Researcher: The target is the peptidoglycan-associated lipoprotein Pal, from the FCB group: MAEEEARLAAEAEALHQEMMSLTTIYFDYDRSDVREDQHSVMDENARKLREYQPEDRVVVEGHTDERGTIEYNLALGERRAEAVKAYLVDAGVAEDRIDTVSYGEERQSVTGSDESALAQNRRVELKRQ

The starting binder is a nanobody: QVQLQESGGGLVQPGGSLRLSCAASGTIYGLLFMGWYRQAPGKERELVASITSDGTIAYAESVEGRFTISRDNVKNTLYLQMNSLKPEDTAMYYCRDFLTNSWGQGTQVTVSS

Structure prediction before any mutation:
């Protein structure tokens, strides 16, 4: 009884954390289309948003690597965020739940100029509000 | 807050069947992790059946093969189909949402010849 209840509580907490967790997706250099290899991740993000706390808002944050001008990268980040929003809406997430913002190159996830670092910064993050 | 309301209990003869319903209202989560408990007079509340978001189902050994848990996320309703009922199934039956730790008020099932 007490052991079973502890196991159930741990399972519920793990499920909560899983359903709250949205996975970052990544982009090719100078592209804003959602790559085909990111579709399964986006489908899972959409499923979580539809199935868990479906009234909560989500912010879709667009990011770029450091190459290019600040102004160009703000626009690119916005296009990435809008592409992800469009994907989520098509997958059944209500449009009015989704806000987009672009940070361009101003919030790098990884410092560095090698391709590994640059690729990690070409991203969209999804954050539950 | 999630609010849960059981229904479908009653008096039934041994070998009979009942279907319990648990209607959820308030904040809607799609019934991701739900369970049915029962409490017989003078006994502790015990887990009867559970169902998770990926469809994994578990039953107490005493009811396996006779009871079936299911859910309808369109109606926000959890079900417990109880077949081949026995006198030892007599209890107050409760639904529980494990994510919110919410309980219903219960519905009485009495199996008596």
């Amino acid at each position: 009884m007490a052991e079973e209840e502890a196991r159930l509580a741990a399972e519920a907490e793990a499920l909560h954390q899983e359903m709250m967790s949205l996975t970052t997706i990544y982009f090719d250099y100078d592209r804003s289309d959602v790559r085909e290899d990111q579709h399964s991740v986006m489908d899972e993000n959409a499923r979580k948003l539809r199935e868990y706390q479906p009234e909560d808002r989500v912010v879709v944050e667009g990011h770029t690597d450091e190459r290019g001008t600040i102004e160009y990268n703000l626009a690119l980040g916005e296009r990435r965020a809008e592409a992800v929003k469009a994907y989520l809406v098509d997958a059944g997430v209500a449009e009015d739940r989704i806000d987009t913002v672009s940070y361009g190159e101003e919030r790098q996830s990884v410092t560095g100029s090698d391709e590994s670092a640059l690729a990690q910064n070409r991203r969209v993050e999804l954050k539950r509000q | 807050q999630v609010q849960l309301q059981e229904s479908g209990g009653g008096l039934v003869q041994p070998g009979g069947s009942l279907r319990l319903s648990c209607a959820a209202s308030g904040t809607i989560y799609g019934l991701l992790f739900m369970g049915w408990y029962r409490q017989a007079p003078g006994k502790e509340r015990e887990l009867v059946a559970s169902i998770t978001s990926d469809g994994t189902i578990a039953y107490a050994e005493s009811v396996e093969g006779r009871f079936t848990i299911s859910r309808d996320n369109v109606k926000n309703t959890l079900y417990l189909q109880m077949n081949s009922l026995k006198p030892e199934d007599t209890a107050m039956y409760y639904c529980r949402d494990f994510l919110t730790n919410s309980w219903g008020q219960g519905t009485q099932v009495t199996v008596s010849s």

Where do they meet?

Modeller: On a mostly helical face of Pal, where Leu8, Ala12, Leu15, Met19 and the loop residue Tyr52 lie among many glutamates. Numbering runs sequentially along each chain, not by an antibody scheme. All structures and effects on binding here are computed, not measured.

Researcher: The first round edits the binder's isoleucine 28 to valine, phenylalanine 33 to valine and arginine 96 to tyrosine. What happens?

Modeller: Ile28 grazes Pal's Pro54, Phe33 rests on its Glu11 and Ala12, and Arg96 forms a salt bridge with its Glu5. The set is predicted to be neutral, so the starting design remains the template, our best so far. The bridge goes, but Val33 adds Pal's Leu8, and new packing elsewhere may compensate.

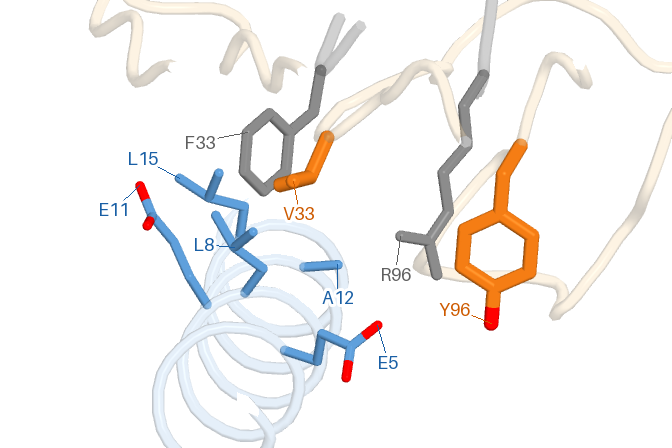
Phenylalanine 33 to valine and arginine 96 to tyrosine near Pal's Glu5, Leu8 and Glu11, with old side chains gray, new ones orange and target residues blue. Each close-up shows one of several predicted models, with close polar atoms joined by dashes; the text counts only contacts that most of the models share.

Researcher: What about tyrosine 29 to phenylalanine with phenylalanine 98 to serine?

Modeller: Tyr29 lies against Pal's Tyr52 and Gln53, and Phe98 against its Leu8. Predicted affinity falls sharply, and no reliable pose emerges. Small, polar serine probably leaves that leucine uncovered, though neither edit is isolated.

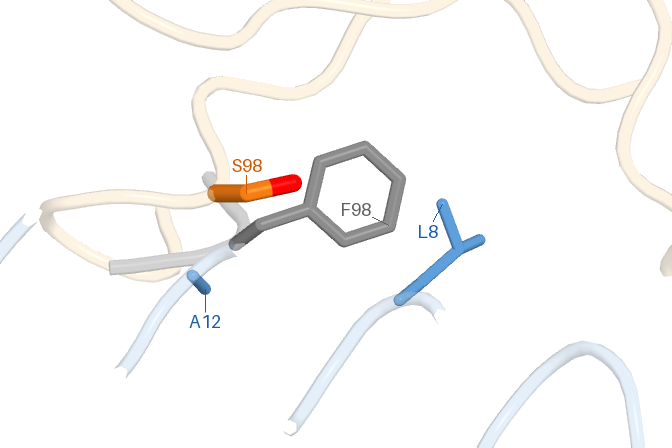
Phenylalanine 98 to serine beside Pal's Leu8 and Ala12.

Researcher: And glycine 30 to alanine, phenylalanine 33 to proline and phenylalanine 98 to tryptophan?

Modeller: Gly30 skims Pal's Glu51, while the phenylalanines cover its Leu8, Glu11 and Ala12. Predicted affinity is about unchanged. In a shifted pose, Pro33 and Trp98 still cover that helix, and added framework contacts may offset the loss of the binder's Arg96 salt bridge.

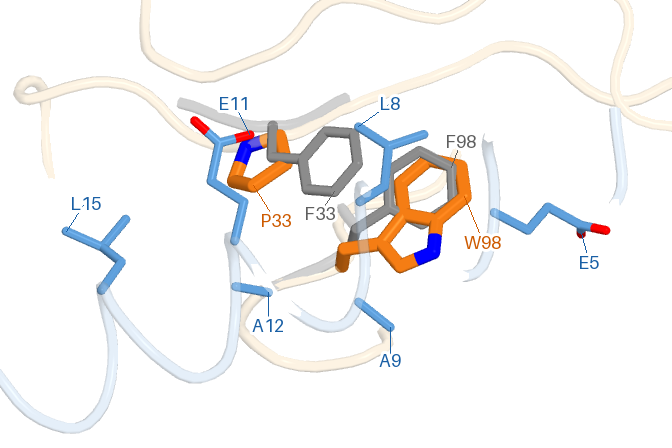
Phenylalanine 33 to proline and phenylalanine 98 to tryptophan near Pal's Leu8, Ala9 and Ala12, with the old binder laid onto the new pose.

Researcher: Tyrosine 29 to arginine, leucine 32 to glutamine and leucine 99 to tyrosine?

Modeller: All three touch Pal's Tyr52. Leu32 in CDR1 also meets its Met19, and Leu99 in CDR3 its Ala12, Leu15 and His16. This is predicted to weaken binding greatly. The pose becomes uncertain, plausibly because both leucines leave a largely hydrophobic patch.

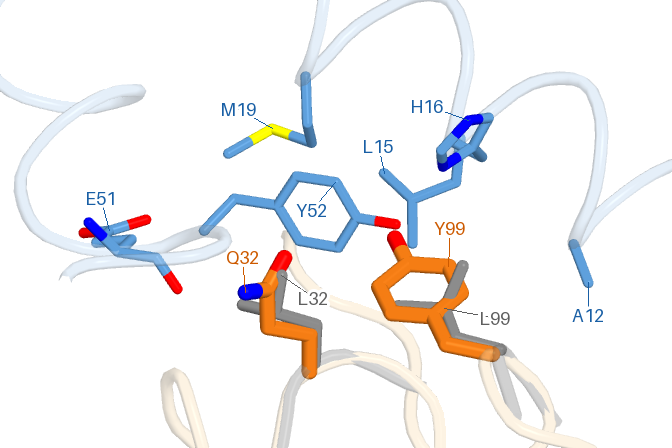
Leucine 99 to tyrosine and leucine 32 to glutamine, overlaid on the earlier pose near Pal's Leu15, Met19 and Tyr52.

Researcher: How about leucine 32 to arginine, phenylalanine 98 to aspartate and leucine 99 to glutamate?

Modeller: These cover Pal's nonpolar stretch from Leu8 to Met19, plus its Tyr52. Predicted affinity is far lower, with no dependable placement. Burying charges there probably strips them of water for little return.

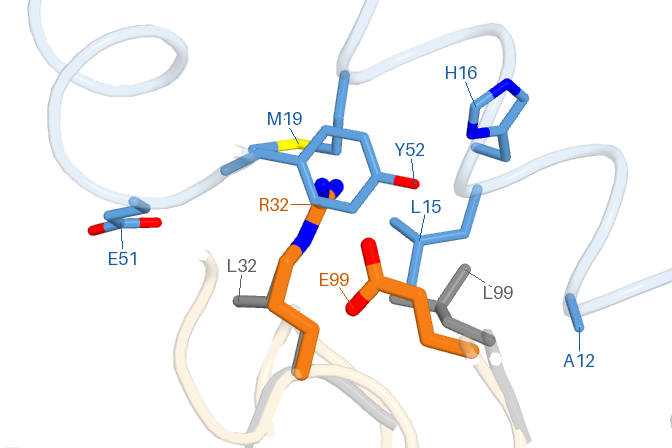
Leucine 99 to glutamate and leucine 32 to arginine, overlaid on the earlier pose near Pal's Leu15, His16 and Met19.

Researcher: Leucine 32 to tryptophan with phenylalanine 98 to isoleucine?

Modeller: Leu32 sits on Pal's Met19 and Tyr52, and Phe98 on its Leu8. The pair is predicted to be deleterious. Trp32 finds no lasting contact and Ile98 only brushes Pal's Leu8 and Ala12, suggesting that shape matters as well as hydrophobicity.

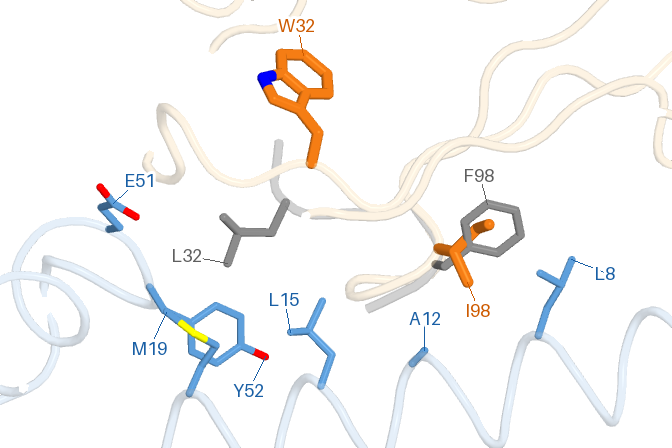
Leucine 32 to tryptophan and phenylalanine 98 to isoleucine near Pal's Leu8, Met19 and Tyr52.

Researcher: What of tyrosine 29 to aspartate, leucine 32 to phenylalanine and phenylalanine 33 to tyrosine?

Modeller: These CDR1 residues span Pal's Glu11, Ala12, Met19, Tyr52 and Gln53. Predicted affinity falls. The binder shifts and Tyr33 adds Pal's Leu15, but Asp29 and Phe32 lose the packing their predecessors had, which is the likely cost.

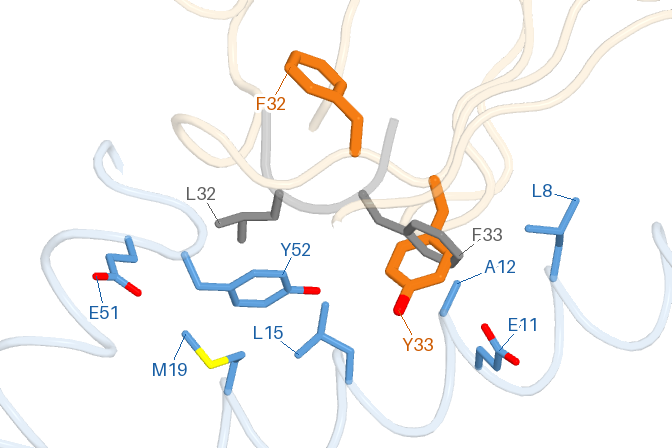
Phenylalanine 33 to tyrosine and leucine 32 to phenylalanine near Pal's Glu11, Leu15 and Met19.

Researcher: And leucine 32 to phenylalanine alone?

Modeller: Replacing just this partner of Pal's Met19 and Tyr52 is predicted to weaken binding. The pose moves, Phe32 holds no stable contact, and the binder's Leu99 loses Pal's His16. A flat ring seems to fit less well than branched leucine.

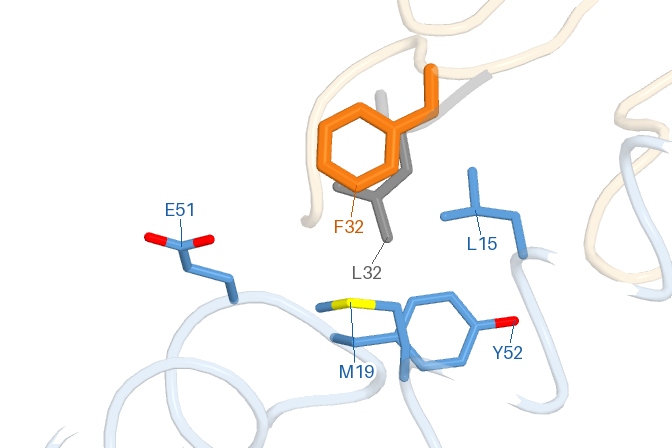
Leucine 32 to phenylalanine beside Pal's Met19 and Tyr52.

Researcher: What does serine 53 to arginine do?

Modeller: Ser53, in CDR2, only just reaches Pal's Leu15. Predicted affinity rises, and this becomes the template. Arg53 lies along Pal's Leu15 and Met19 and forms salt bridges with its Glu18, Glu44 and Glu51. The long stem suits the nonpolar surface and the positive tip suits the acids, apparently outweighing repulsion from Pal's nearby Arg47.

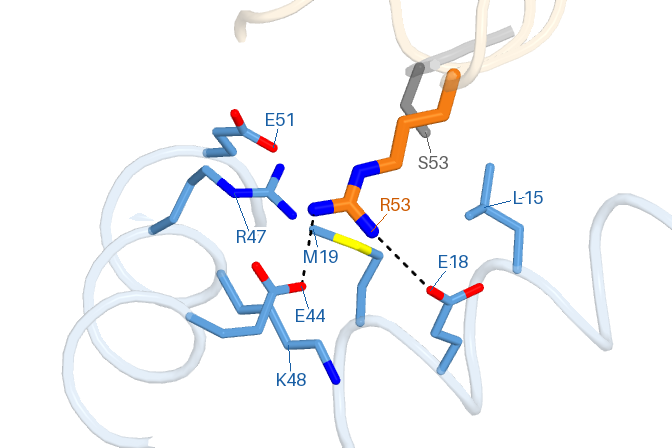
Serine 53 to arginine among Pal's Leu15, Glu18, Glu44, Arg47 and Glu51.

Researcher: Then threonine 52 to tryptophan, arginine 53 to tryptophan and phenylalanine 98 to isoleucine?

Modeller: Thr52 grazes Pal's Glu11, Arg53 engages the acidic cluster, and Phe98 covers Pal's Leu8. The round is predicted to be strongly deleterious, and gives no trustworthy pose. Tryptophan cannot replace the salt bridges, though the other edits may also contribute.

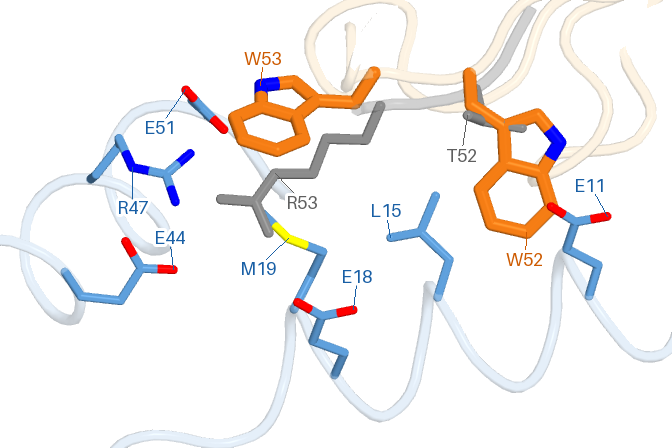
Arginine 53 and threonine 52 each to tryptophan, overlaid on the earlier pose near Pal's Glu11, Glu18 and Glu44.

Researcher: Tyrosine 29 to glycine with leucine 99 to methionine?

Modeller: In this template Tyr29 merely brushes Pal's Glu51, while Leu99 meets its Ala12, Leu15, His16 and Tyr52. Predicted affinity holds about level, so the template stays. Flexible Met99 keeps the same partners, and the tyrosine ring probably contributes little by now.

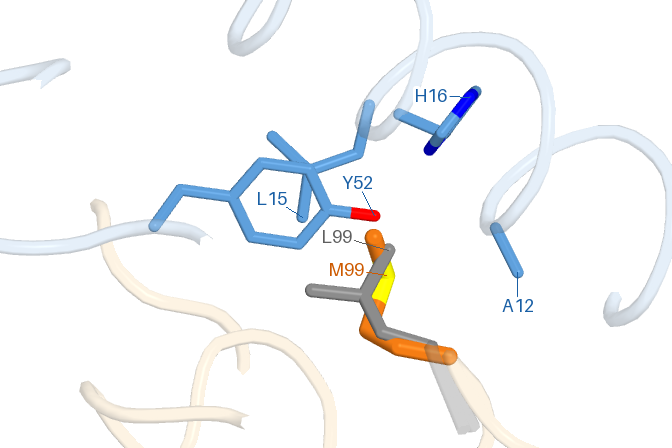
Leucine 99 to methionine against Pal's Ala12, Leu15, His16 and Tyr52.

Researcher: How do arginine 53 to glutamine and leucine 99 to valine fare?

Modeller: Arg53 pairs with Pal's glutamates, and Leu99 lies between its Leu15 helix and Tyr52. Predicted affinity drops steeply, leaving the pose unresolved. Glutamine lacks the charge and valine is shorter, and either could matter.

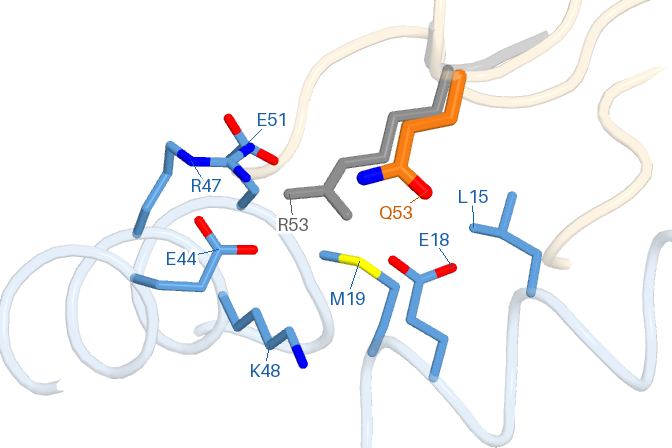
Arginine 53 to glutamine, overlaid on the earlier pose near Pal's Glu18, Glu44 and Glu51.

Researcher: Threonine 52 to valine, phenylalanine 98 to methionine and leucine 99 to asparagine?

Modeller: Thr52 lightly touches Pal's Glu11, and the CDR3 pair covers the patch around its Leu8 and Leu15. These edits are predicted to weaken binding severely. No clear pose remains to inspect, but polar asparagine on a greasy surface is a plausible cause.

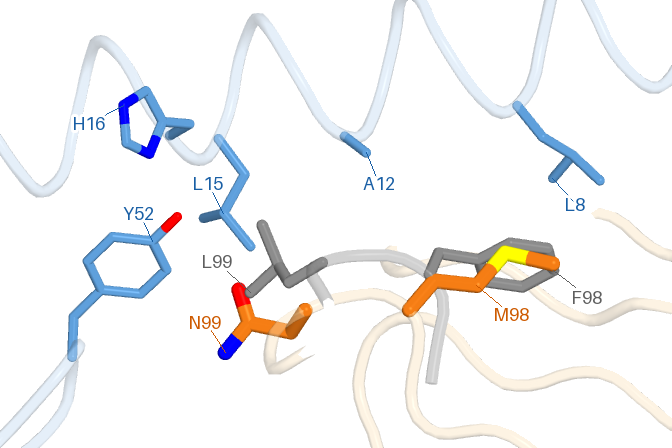
Leucine 99 to asparagine and phenylalanine 98 to methionine near Pal's Leu8, Leu15 and Tyr52.

Researcher: And tyrosine 29 to glycine, alanine 58 to asparagine and leucine 99 to methionine?

Modeller: Tyr29 skims Pal's Glu51, Ala58 has no regular partner, and Leu99 occupies the patch by Pal's Leu15. Predicted affinity is higher, and all three edits enter the template. Only Asn58 separates this from the earlier neutral pair, yet it makes no persistent contact, so the contacts don't explain the gain.

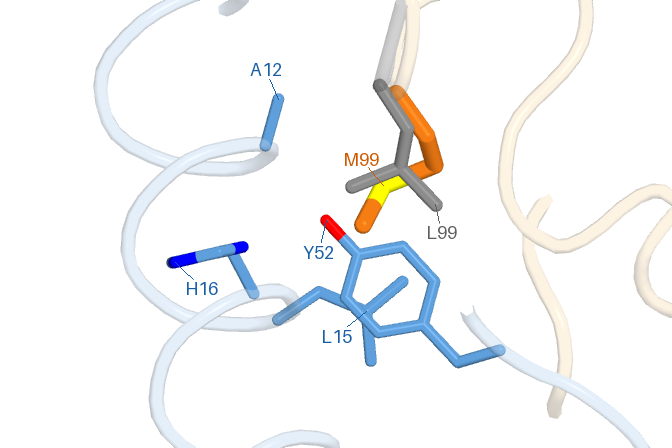
Leucine 99 to methionine beside Pal's Ala12, Leu15, His16 and Tyr52.

Researcher: What about glycine 29 to asparagine and glycine 30 to lysine?

Modeller: Gly29 grazes Pal's Glu51 and Pro54, and Gly30 shares a backbone hydrogen bond with that glutamate. The pair is predicted to strengthen binding and joins the template. Asn29 rests on Pal's Tyr52 and hydrogen-bonds to its Gln53 backbone, while Lys30 keeps the backbone bond and adds packing on Pal's Glu51. The binder's Ile28 also settles against Pal's Pro54 and Glu55, so a closer fit between the loops is the likely reason.

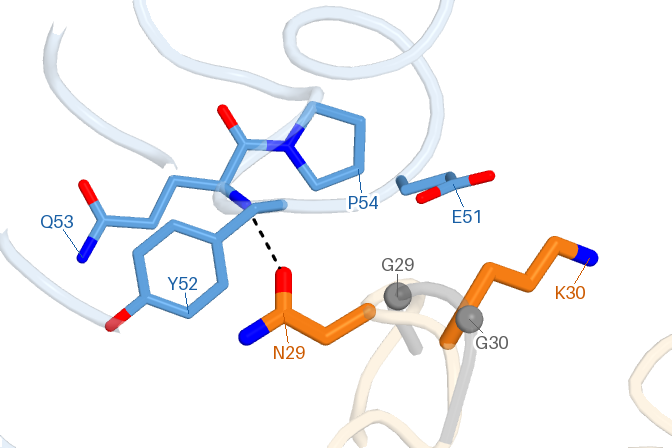
Glycine 29 to asparagine and glycine 30 to lysine along Pal's Glu51, Tyr52, Gln53 and Pro54.

Researcher: Lysine 30 to arginine with leucine 32 to tryptophan?

Modeller: Lys30 holds Pal's Glu51, and Leu32 its Met19 and Tyr52. Predicted affinity is much lower. Trp32 makes broad contact this time, but position 30 loses its backbone bond, Asn29 loses its hold, and Arg53 parts from Pal's Glu18. The bulky ring may be displacing its neighbours.

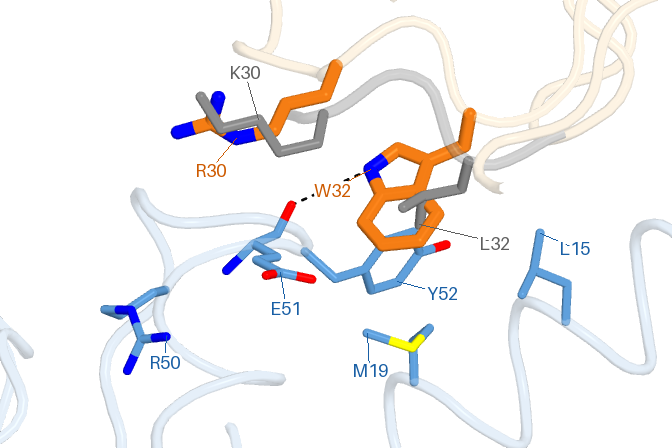
Leucine 32 to tryptophan and lysine 30 to arginine near Pal's Met19, Glu51 and Tyr52.

Researcher: Asparagine 29 to glutamine with leucine 32 to valine?

Modeller: Both touch Pal's Tyr52, with Asn29 also bonding to its Gln53 backbone and Leu32 reaching its Met19. Predicted affinity falls a long way. Gln29 preserves those contacts, but Val32 misses Met19, and Arg53 loses Pal's Leu15 and Glu18. That points tentatively to valine being too short.

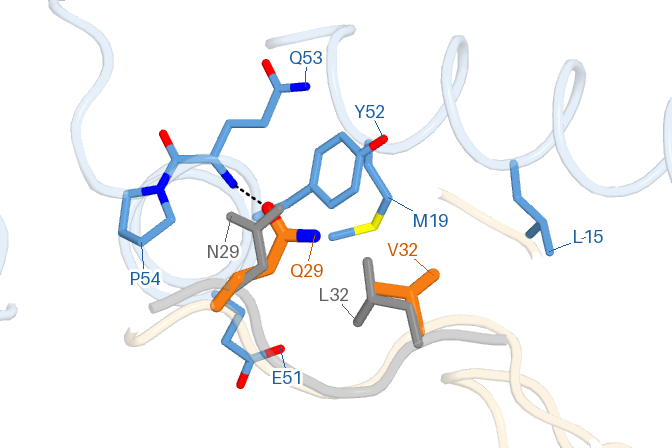
Asparagine 29 to glutamine and leucine 32 to valine near Pal's Met19, Tyr52 and Gln53.

Researcher: And arginine 53 to serine with methionine 99 to isoleucine?

Modeller: Arg53 bridges Pal's acidic cluster, and Met99 meets its Ala12, Leu15, His16 and Tyr52. This is predicted to be highly deleterious. Ser53 forms no salt bridges and Ile99 keeps only Pal's Leu15 and Tyr52, so both losses may count.

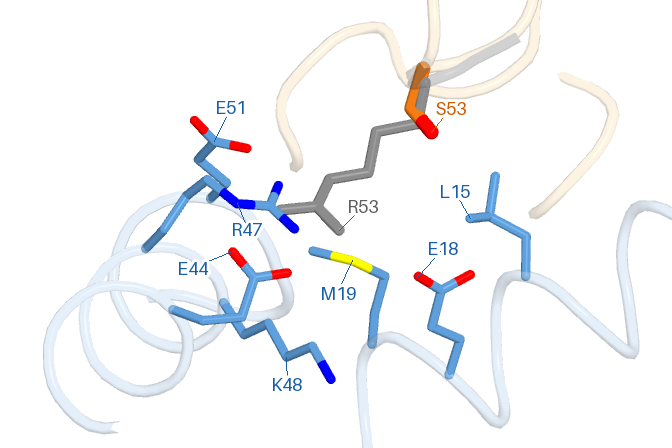
Arginine 53 to serine near Pal's Leu15, Glu18, Glu44 and Glu51.

Researcher: Which design is best overall?

Modeller: The template carrying Asn29, Lys30, Arg53, Asn58 and Met99, whose interface is confidently modelled and whose predicted affinity is far higher than at the start: QVQLQESGGGLVQPGGSLRLSCAASGTINKLLFMGWYRQAPGKERELVASITRDGTINYAESVEGRFTISRDNVKNTLYLQMNSLKPEDTAMYYCRDFMTNSWGQGTQVTVSS

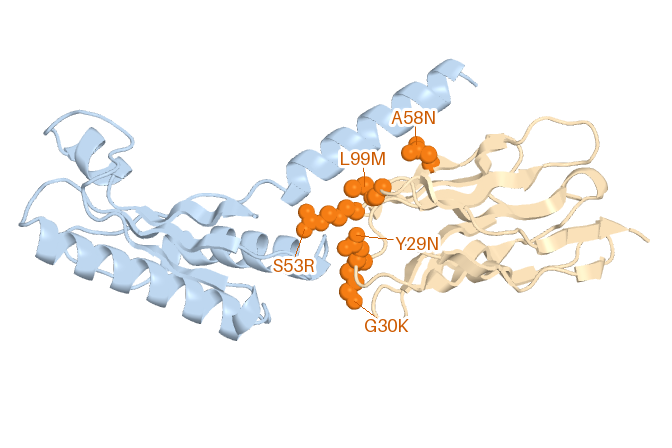
The whole final complex, with Pal pale blue, the binder pale orange and side chains that differ from the start as orange spheres.

Researcher: So what does this target want from a binder?

Modeller: The predictions favor a well-fitted hydrophobic centre: leucine at binder position 32 against Pal's Met19 and Tyr52, leucine or methionine at 99 by its Leu15, and an aromatic ring at 98 over its Leu8. Position 33 appears more tolerant.

Around that centre, they favor arginine at 53 for Pal's Glu18, Glu44 and Glu51, and Asn29 with Lys30 along Pal's Glu51 to Gln53. The binder's Tyr37, Leu47 and Arg96 meet Pal's Glu4 and Glu5, though the Arg96 bridge looks dispensable.

They argue against rings or a shorter side chain at 32, giving up the charge at 53, valine or isoleucine at 99, and polar or charged residues at 32, 98 or 99. Most of those warnings come from combined edits, so the clearest single-position preferences are leucine over phenylalanine at 32 and arginine over serine at 53.